Designing a nanobody against an isochorismatase-like protein

The surface covered by this binder, a 112-residue nanobody, belongs to a eukaryotic isochorismatase-like domain-containing protein. It consists of an exposed hydrophobic strand, a neighbouring pair of histidines, and a rim of short helices and proline-rich loops. All structures and binding effects described here were computed, and only experiments could confirm them.

Target sequence: MTSATVQLPRATALLVIDAQSGFNHGSYKGVASSTPECLPNIAKIIAAFRSALLPIIHIHHHSTNPKSVFHPGTNPDGVQVLPEAAPIPTEPVLIKNVNSGFIGTGLEQLLQDQKITTLVVVGLTTSHCVSTTVRMAGNLGWEVYLLRDATAMYPMPAAPGAPEGVKIFDAKTMHEVALTELHEEFATVVKTEEIILAVEDVGK

Starting nanobody: EVQLVESGGGLVQAGGSLRLSCVASGITISYAALAWYRQPPGNERDWVATISVGQTIYADSVKGRFTVSRDNAKNTLYLQMNSLEPEDTATYYCWDESSNIWGQGTLVTVSS

This is the structural model for those sequences.
């Protein structure tokens, strides 16, 4: 049965992962993602959390590789937040330089200090920073909802030794496999509209 | 509206120290991702350091000599610069990542 309504406690925070302009630069330029509605849905969920006065935490990637589109020194425009996810002054911005939003950041302490029990996760990319952060959050004991239509993946070359004729996995395949691996084990995969409805009902 | 105002620049001899300040308004400095950049005379801006919640990272050229800190009560970001070298001569800017707002800069001149 899929008729169950998502219900969220007041102790819920939104994590917005790597919604940055570097995904329009370099090798990403002109490459379609798995999820064309991703950024519009990020904007919608941010607006919903703001209206409900629920916490929003932004996590941005700053690469240590000077050739990366996400390196703050060589490409400061690439580390810029995308307009759909622009923070306001009451919303913390955390900087990471590895895939997990928990490593080397204040994220765990911030969530504990605010007594957050539940995380709603959106952002980029499904298989990397989103997956790593969701897996770590689940292992650390947070209840996690992952918004399938507010995260995205890109095409990836097959790893060495792949079966003959297997060269590239398309963006949608990479996205769906990543979501499937996370669902029920680390997070509940849902749609943005299900969470918007739940957020509107918080404390009613 | 975000505003950033740097101060504390000046003339210092090699081996000396300075502390720069960046007073912020329109952001909550304890929550922000902020950076120091510098622009040597006639050159492009170079990244110096970034501070965010729980993390501070530095360019290799300043590691061990420069320290970033913040005073949340004064909503102020600091850059403590020790063991200054003539190559550190530059206009120093603070930058708020989220708003893409820069301060007006403060000049540091390191004489040999």
């Amino acid at each position: 049965m899929t008729s169950a309504t998502v219900q969220l406690p007041r102790a819920t925070a939104l994590l917005v992962i790597d919604a940055q302009s570097g995904f329009n630069h370099g090798s990403y330029k002109g490459v379609a993602s798995s999820t064309p509605e991703c950024l519009p849905n990020i904007a919608k969920i941010i607006a919903a959390f703001r209206s409900a006065l629920l916490p929003i935490i932004h996590i941005h990637h700053h690469s240590t590789n000077p050739k990366s589109v996400f390196h703050p020194g060589t490409n400061p425009d690439g580390v810029q937040v995308l307009p759909e996810a622009a923070p306001i002054p009451t919303e913390p911005v955390l900087i990471k330089n590895v895939n997990s939003g928990f490593i080397g950041t204040g994220l765990e302490q911030l969530l504990q200090d605010q007594k957050i029990t539940t995380l709603v996760v959106v952002g980029l990319t499904t298989s990397h920073c989103v997956s790593t952060t969701v897996r770590m959050a689940g292992n650390l004991g947070w209840e996690v909802y992952l918004l399938r239509d507010a995260t995205a993946m890109y095409p990836m070359p097959a790893a060495p030794g792949a079966p003959e004729g297997v060269k590239i996995f398309d963006a949608k395949t990479m996205h769906e496999v990543a979501l499937t691996e996370l669902h029920e084990e680390f997070a509940t995969v849902v749609k943005t509209e299900e969470i918007i409805l739940a957020v509107e009902d918080v404390g009613k | 509206e975000v505003q950033l105002v740097e101060s504390g620049g000046g003339l210092v001899q090699a081996g000396g120290s300075l502390r720069l300040s960046c007073v912020a308004s329109g952001i909550t400095i304890s929550y922000a991702a902020l950076a120091w950049y510098r622009q040597p005379p006639g050159n492009e801006r170079d990244w110096v350091a970034t501070i965010s919640v729980g993390q501070t990272i530095y360019a290799d050229s300043v590691k061990g000599r420069f320290t970033v800190s913040r005073d949340n009560a004064k909503n102020t970001l600091y850059l403590q610069m020790n063991s200054l070298e003539p190559e550190d001569t530059a206009t120093y800017y603070c930058w708020d990542e989220s708003s893409n707002i820069w301060g007006q800069g403060t000049l540091v001149t390191v004489s040999s």

Residues are numbered sequentially along each chain, without an antibody numbering scheme. In the starting model, the binder's Y31 and S52 hydrogen-bonded to the backbone of the target strand, at V93 and I95 respectively, while binder A33 rested on the side chains of those residues. From CDR3, E97 hydrogen-bonded to target H60 and H62, and W95 lay against target V79. Each round changed the incumbent, the best design up to that point, and was judged against it.

Round 1. Q55->N + I57->D improved the predicted affinity by a large margin. In CDR2, Q55 had only grazed target I95, N97 and G104, and I57 had made little contact with N97. The shorter N55 hydrogen-bonded to the backbone of target I95, and D57 to target N97. Elsewhere, binder W47 settled against target P72 and binder E97 against H62. Short polar side chains probably suited the exposed backbone and amide at this end of the strand, although the gain could not be divided between the changes. Both were carried forward.

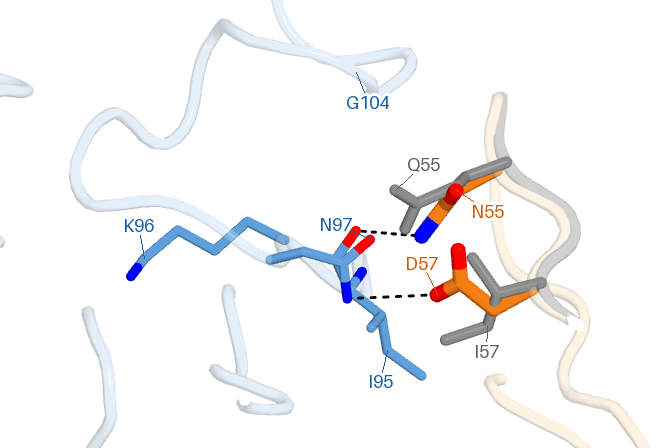
Q55->N + I57->D beside target I95, K96, N97 and G104, with old side chains in gray, new ones in orange and target residues in blue. Throughout, dashed lines are the polar contacts of just the one model drawn; a bond that most other predictions lack is treated as absent in the text.

Round 2. With S52->M + D57->N, binding was expected to be far poorer. No reliable pose emerged, so there were no new contacts to inspect. In the incumbent, S52 had nestled against target L94 and I95 and hydrogen-bonded to the I95 backbone, while D57 bonded to target N97. Methionine added bulk and removed a hydroxyl, and asparagine removed a charge. Either could have mattered, and neither was kept.

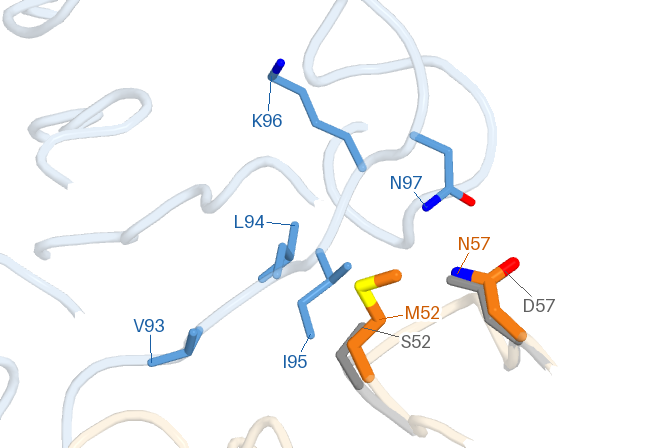
S52->M + D57->N, laid onto the incumbent's pose, near target V93 through N97.

Round 3. G54->V seemed, in the model, to diminish affinity severely. This CDR2 glycine had skimmed target G104, T105 and G106. Valine did pack against T105 and G106, but the neighbouring binder V53 lost its main-chain hydrogen bond to G106. The branched side chain probably kept the loops from approaching closely, or disfavored a turn that glycine allowed. The glycine stayed.

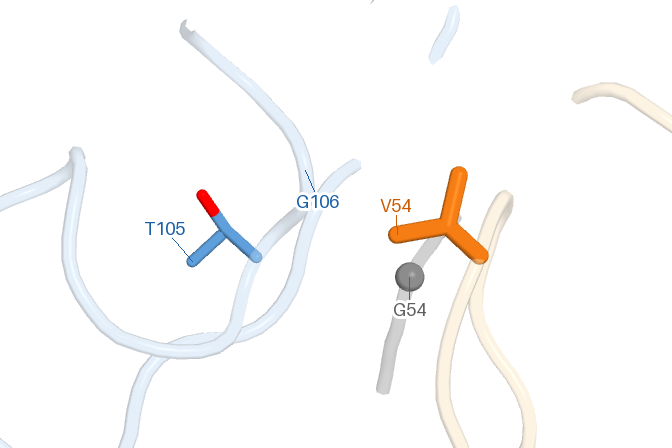
G54->V next to target T105 and G106.

Round 4. D57->T left the predicted affinity essentially unaltered. Threonine gave up the aspartate's hydrogen bond to target N97 and only brushed that residue. However, binder N55 now bonded to N97 and packed on target I95, and binder T50 met target H62. These contacts may have compensated, which suggested that a negative charge at 57 was not essential. The incumbent kept D57.

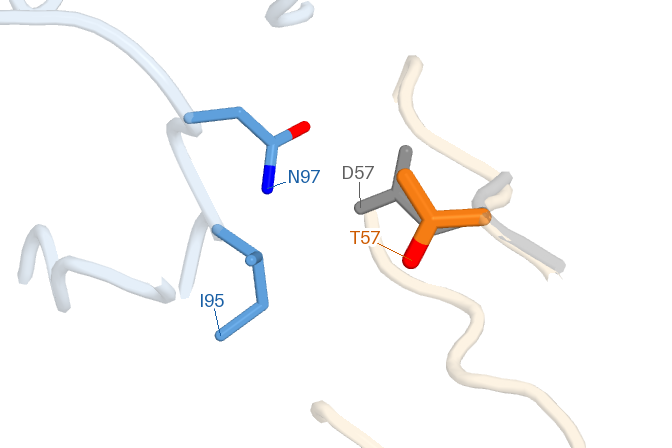
D57->T near target I95 and N97.

Round 5. With S98->G, the model expected better binding. In CDR3, S98 had leaned on target P87 and made a backbone hydrogen bond to Q80, whereas glycine sat only lightly against V81, P87 and V93. Binder E97 also lost its packing on target V79 and its backbone bond to Q80. In exchange, binder N100 hydrogen-bonded to Q80, and binder N55 gained packing on target I95 and a bond to the G104 backbone. Removing the side chain may have let the nanobody seat itself more comfortably. This design became the incumbent.

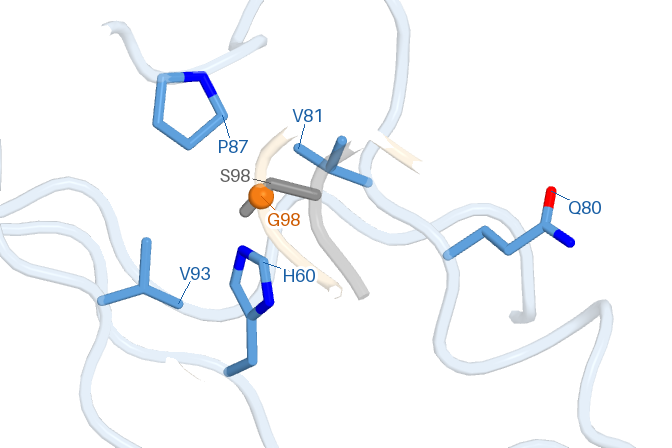
S98->G among target H60, Q80, V81, P87 and V93.

Round 6. S52->T + E97->H appeared to cut the computed affinity sharply. The model could not place the variant with confidence. Binder E97 had both packed against and hydrogen-bonded to target H60 and H62, which are natural partners for a carboxylate, and another histidine would probably be a poor substitute. Threonine retained a hydroxyl at 52 but added a methyl group close to the target strand. The two effects could not be separated, and both changes were dropped.

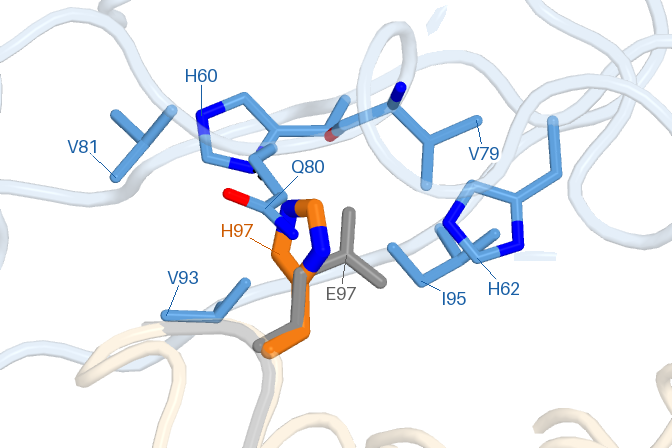
E97->H with target H60, H62 and nearby residues including V79, Q80 and I95.

Round 7. A33->P + E97->M badly compromised the predicted affinity. Again there was no trustworthy pose. Methionine has roughly the reach of glutamate but cannot reproduce its hydrogen bonds to the target histidines. In CDR1, A33 had fitted against target V93 and I95, and proline there would remove a backbone NH and might distort the binder itself. Either change could account for the result, and the incumbent stood.

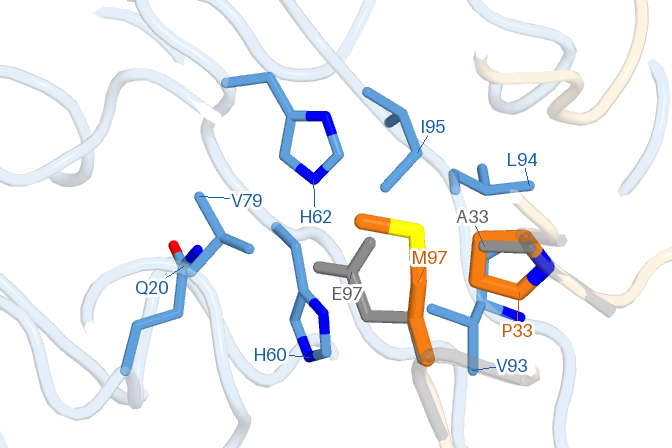
A33->P + E97->M, laid onto the incumbent's pose, near target H60, H62, V93 and I95.

Round 8. With I27->E + A33->V, binding was predicted to be much poorer. This variant also lacked a convincing pose. Binder I27 had been at the fringe, just reaching target P89, though a charge in its place might have unsettled CDR1. Valine at 33 may have been too large for the space over target V93 and I95. That would fit the proline result, but neither replacement of A33 had been made alone. The pair was discarded.

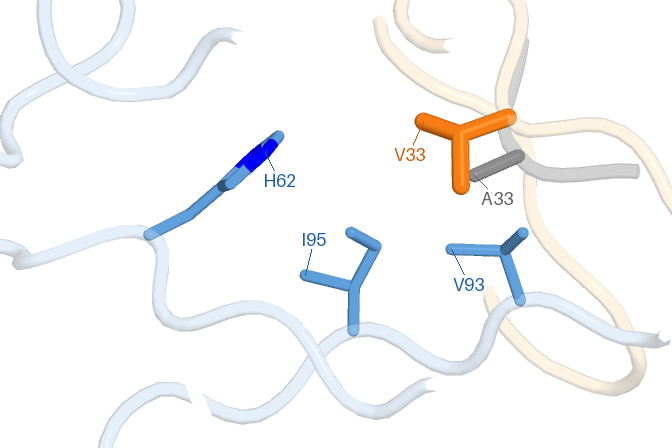
A33->V facing target H62, V93 and I95.

Round 9. Y31->F + G98->Y seemed to reduce the modelled affinity drastically. No dependable complex was obtained. Binder Y31 had packed on target P92 and paired its main chain with V93, and phenylalanine could in principle do both. The more drastic change was at 98, where a large ring replaced a glycine lying close to target V81, P87 and V93. Crowding there was the likelier explanation, though it was not isolated. Neither change was retained.

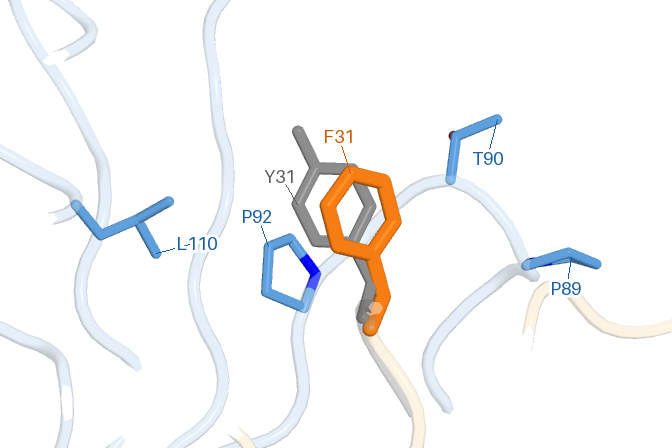
Y31->F beside target P89, T90, P92 and L110.

Round 10. T28->V + Y31->L improved the predicted affinity. In the incumbent, T28 had been only marginally in contact with target P89, and valine, similar in shape but nonpolar, packed against the ring. L31 preserved the main-chain bond to target V93 and the contact with P92, and also packed on T90. Aliphatic side chains plausibly suited this proline-rich loop, although the share of each was unknown. Both changes entered the incumbent.

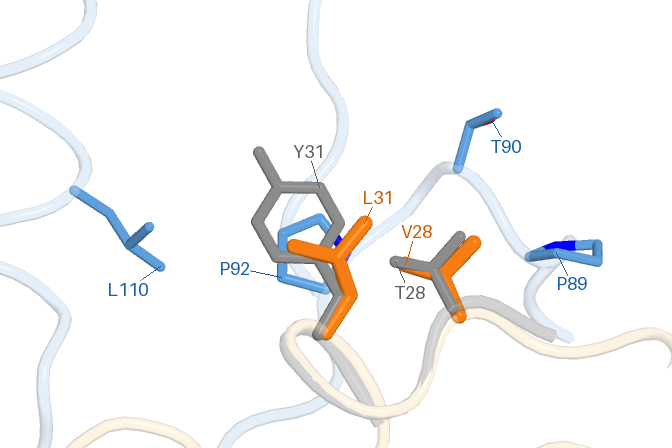
T28->V + Y31->L along target P89, T90 and P92, with L110 nearby.

Round 11. With T50->S + G98->I, far poorer binding was expected. At 50, in CDR2, serine was as loosely engaged with target H62 and I95 as threonine had been. I98 packed against target V81, P87 and V93, where glycine had made little contact, but binder E97 lost its packing on H62. Bulk at 98 may have shifted its neighbour, a reading consistent with rounds 5 and 9, though a contribution from S50 could not be excluded. The incumbent was unchanged.

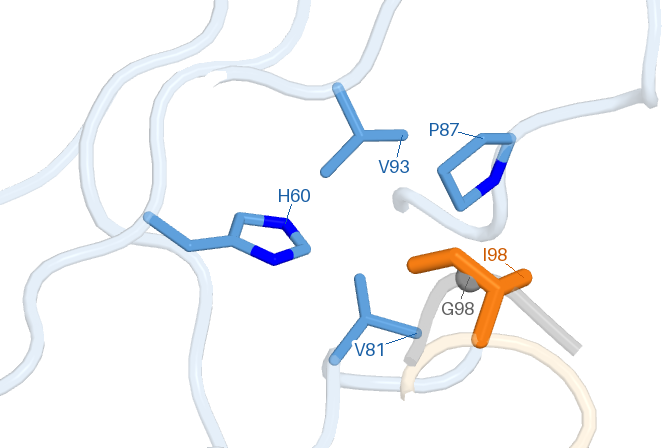
G98->I among target H60, V81, P87 and V93.

Round 12. S52->M + N100->Q appeared to diminish the computed affinity. This time methionine was accommodated, lying on target L94, I95 and T105, but without serine's bond to the I95 backbone. In CDR3, Q100 touched target Q80 and V81 but lost the hydrogen bond that N100 had made to Q80. Binder N55 gained packing on target G104, and binder E97 on V93 and I95. Meanwhile, the framework residues Y37 and W47 lost their hold on target P72, and Y37 also left P76. The nanobody may have tilted, trading specific bonds for less useful packing. Both changes were set aside.

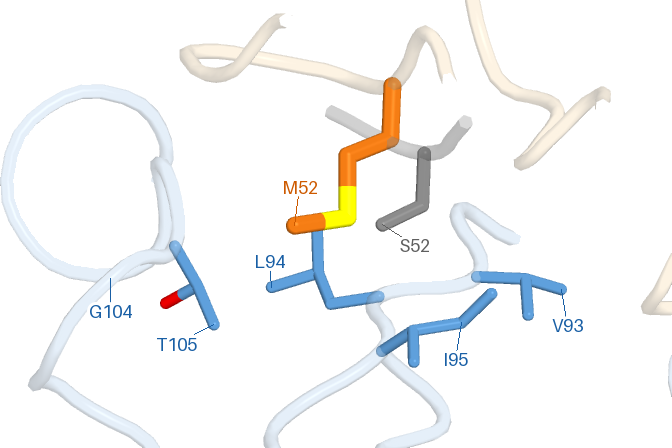
S52->M against target V93, L94, I95, G104 and T105.

Round 13. I27->K + N55->S compromised the predicted affinity. K27 packed on target P89, which isoleucine had scarcely reached. By now N55 had been hydrogen-bonding to target N97 and to the backbones of I95 and G104, as well as packing on I95, whereas serine merely brushed I95 and G104. It was probably too short to bridge those groups, making it the more likely cause, although the lysine was not tested separately. The incumbent remained.

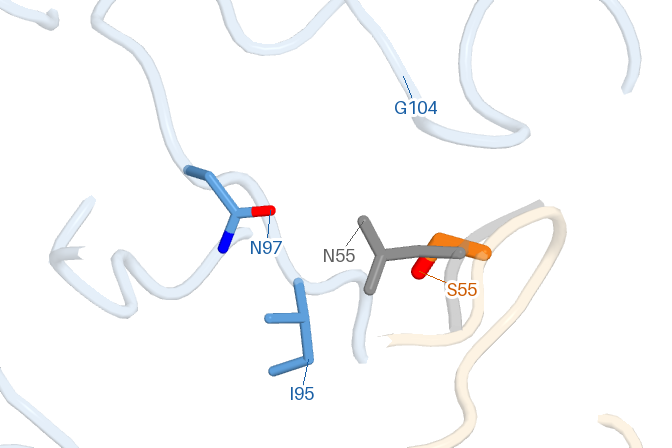
N55->S near target I95, N97 and G104.

Round 14. With S52->R, the prediction was for much poorer binding. The model found no credible pose. Because this change was made alone, it pointed directly to position 52. A long, charged side chain was presumably ill suited to a spot where serine lay against the hydrophobic target residues L94 and I95 and bonded to the backbone. Serine was retained.

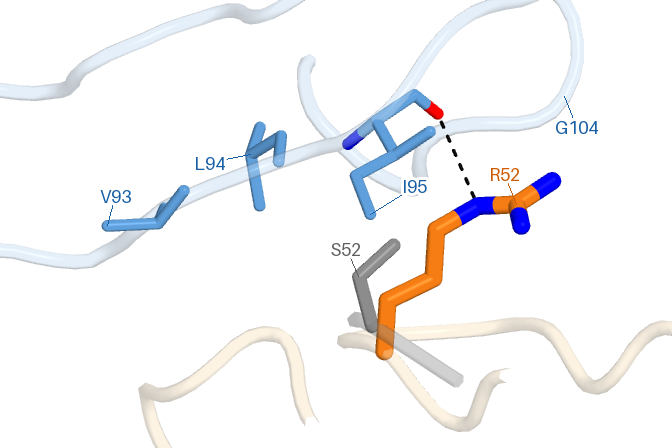
S52->R beside target V93, L94, I95 and G104.

Round 15. S52->Y seemed to weaken the modelled affinity greatly. Tyrosine still packed on target L94 and I95, but the bond to the I95 backbone disappeared. The disruption spread along CDR2: V53 lost its main-chain bond to target G106, N55 its packing on I95, and D57 its bond to target N97. The ring probably wedged the loop away from the surface, and the change was not adopted.

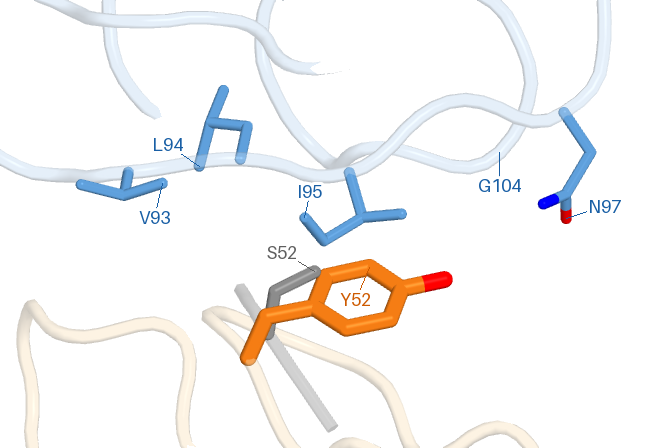
S52->Y with target V93, L94, I95, N97 and G104.

The best design overall was that of round 10, carrying T28->V + Y31->L + Q55->N + I57->D + S98->G. Its interface was modelled with confidence, and it was predicted to bind far better than the starting nanobody.

Final nanobody: EVQLVESGGGLVQAGGSLRLSCVASGIVISLAALAWYRQPPGNERDWVATISVGNTDYADSVKGRFTVSRDNAKNTLYLQMNSLEPEDTATYYCWDEGSNIWGQGTLVTVSS

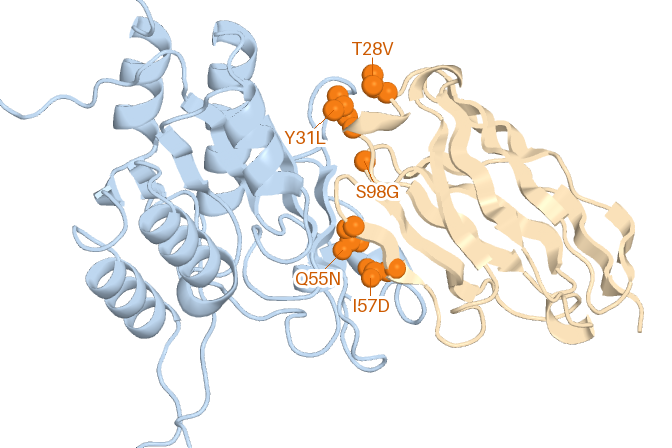
The final complex, with the target in pale blue, the binder in pale orange and the side chains that differ from the start as orange spheres.

For this target, the predictions favored a compact CDR2 able to hydrogen-bond along the strand and its adjoining loop. That meant serine at binder position 52 and asparagine at 55 for the target's I95 backbone, and glycine at 54, which apparently let V53 reach target G106. At 57, aspartate and threonine served about equally. In CDR1, they favored the aliphatic pair V28 and L31 on target P89, T90 and P92, with the small A33 over V93 and I95. In CDR3, they favored glycine at 98, alongside E97 for the target histidines and N100 for target Q80, although A33, E97 and N100 were only ever replaced together with another residue. Binder Y37, W47 and W95, never varied, supplied aromatic contacts across the target's P72 to V79 stretch. The main things to avoid were added bulk at 52, 54 and probably 98, and extra packing gained at the cost of well-placed hydrogen bonds.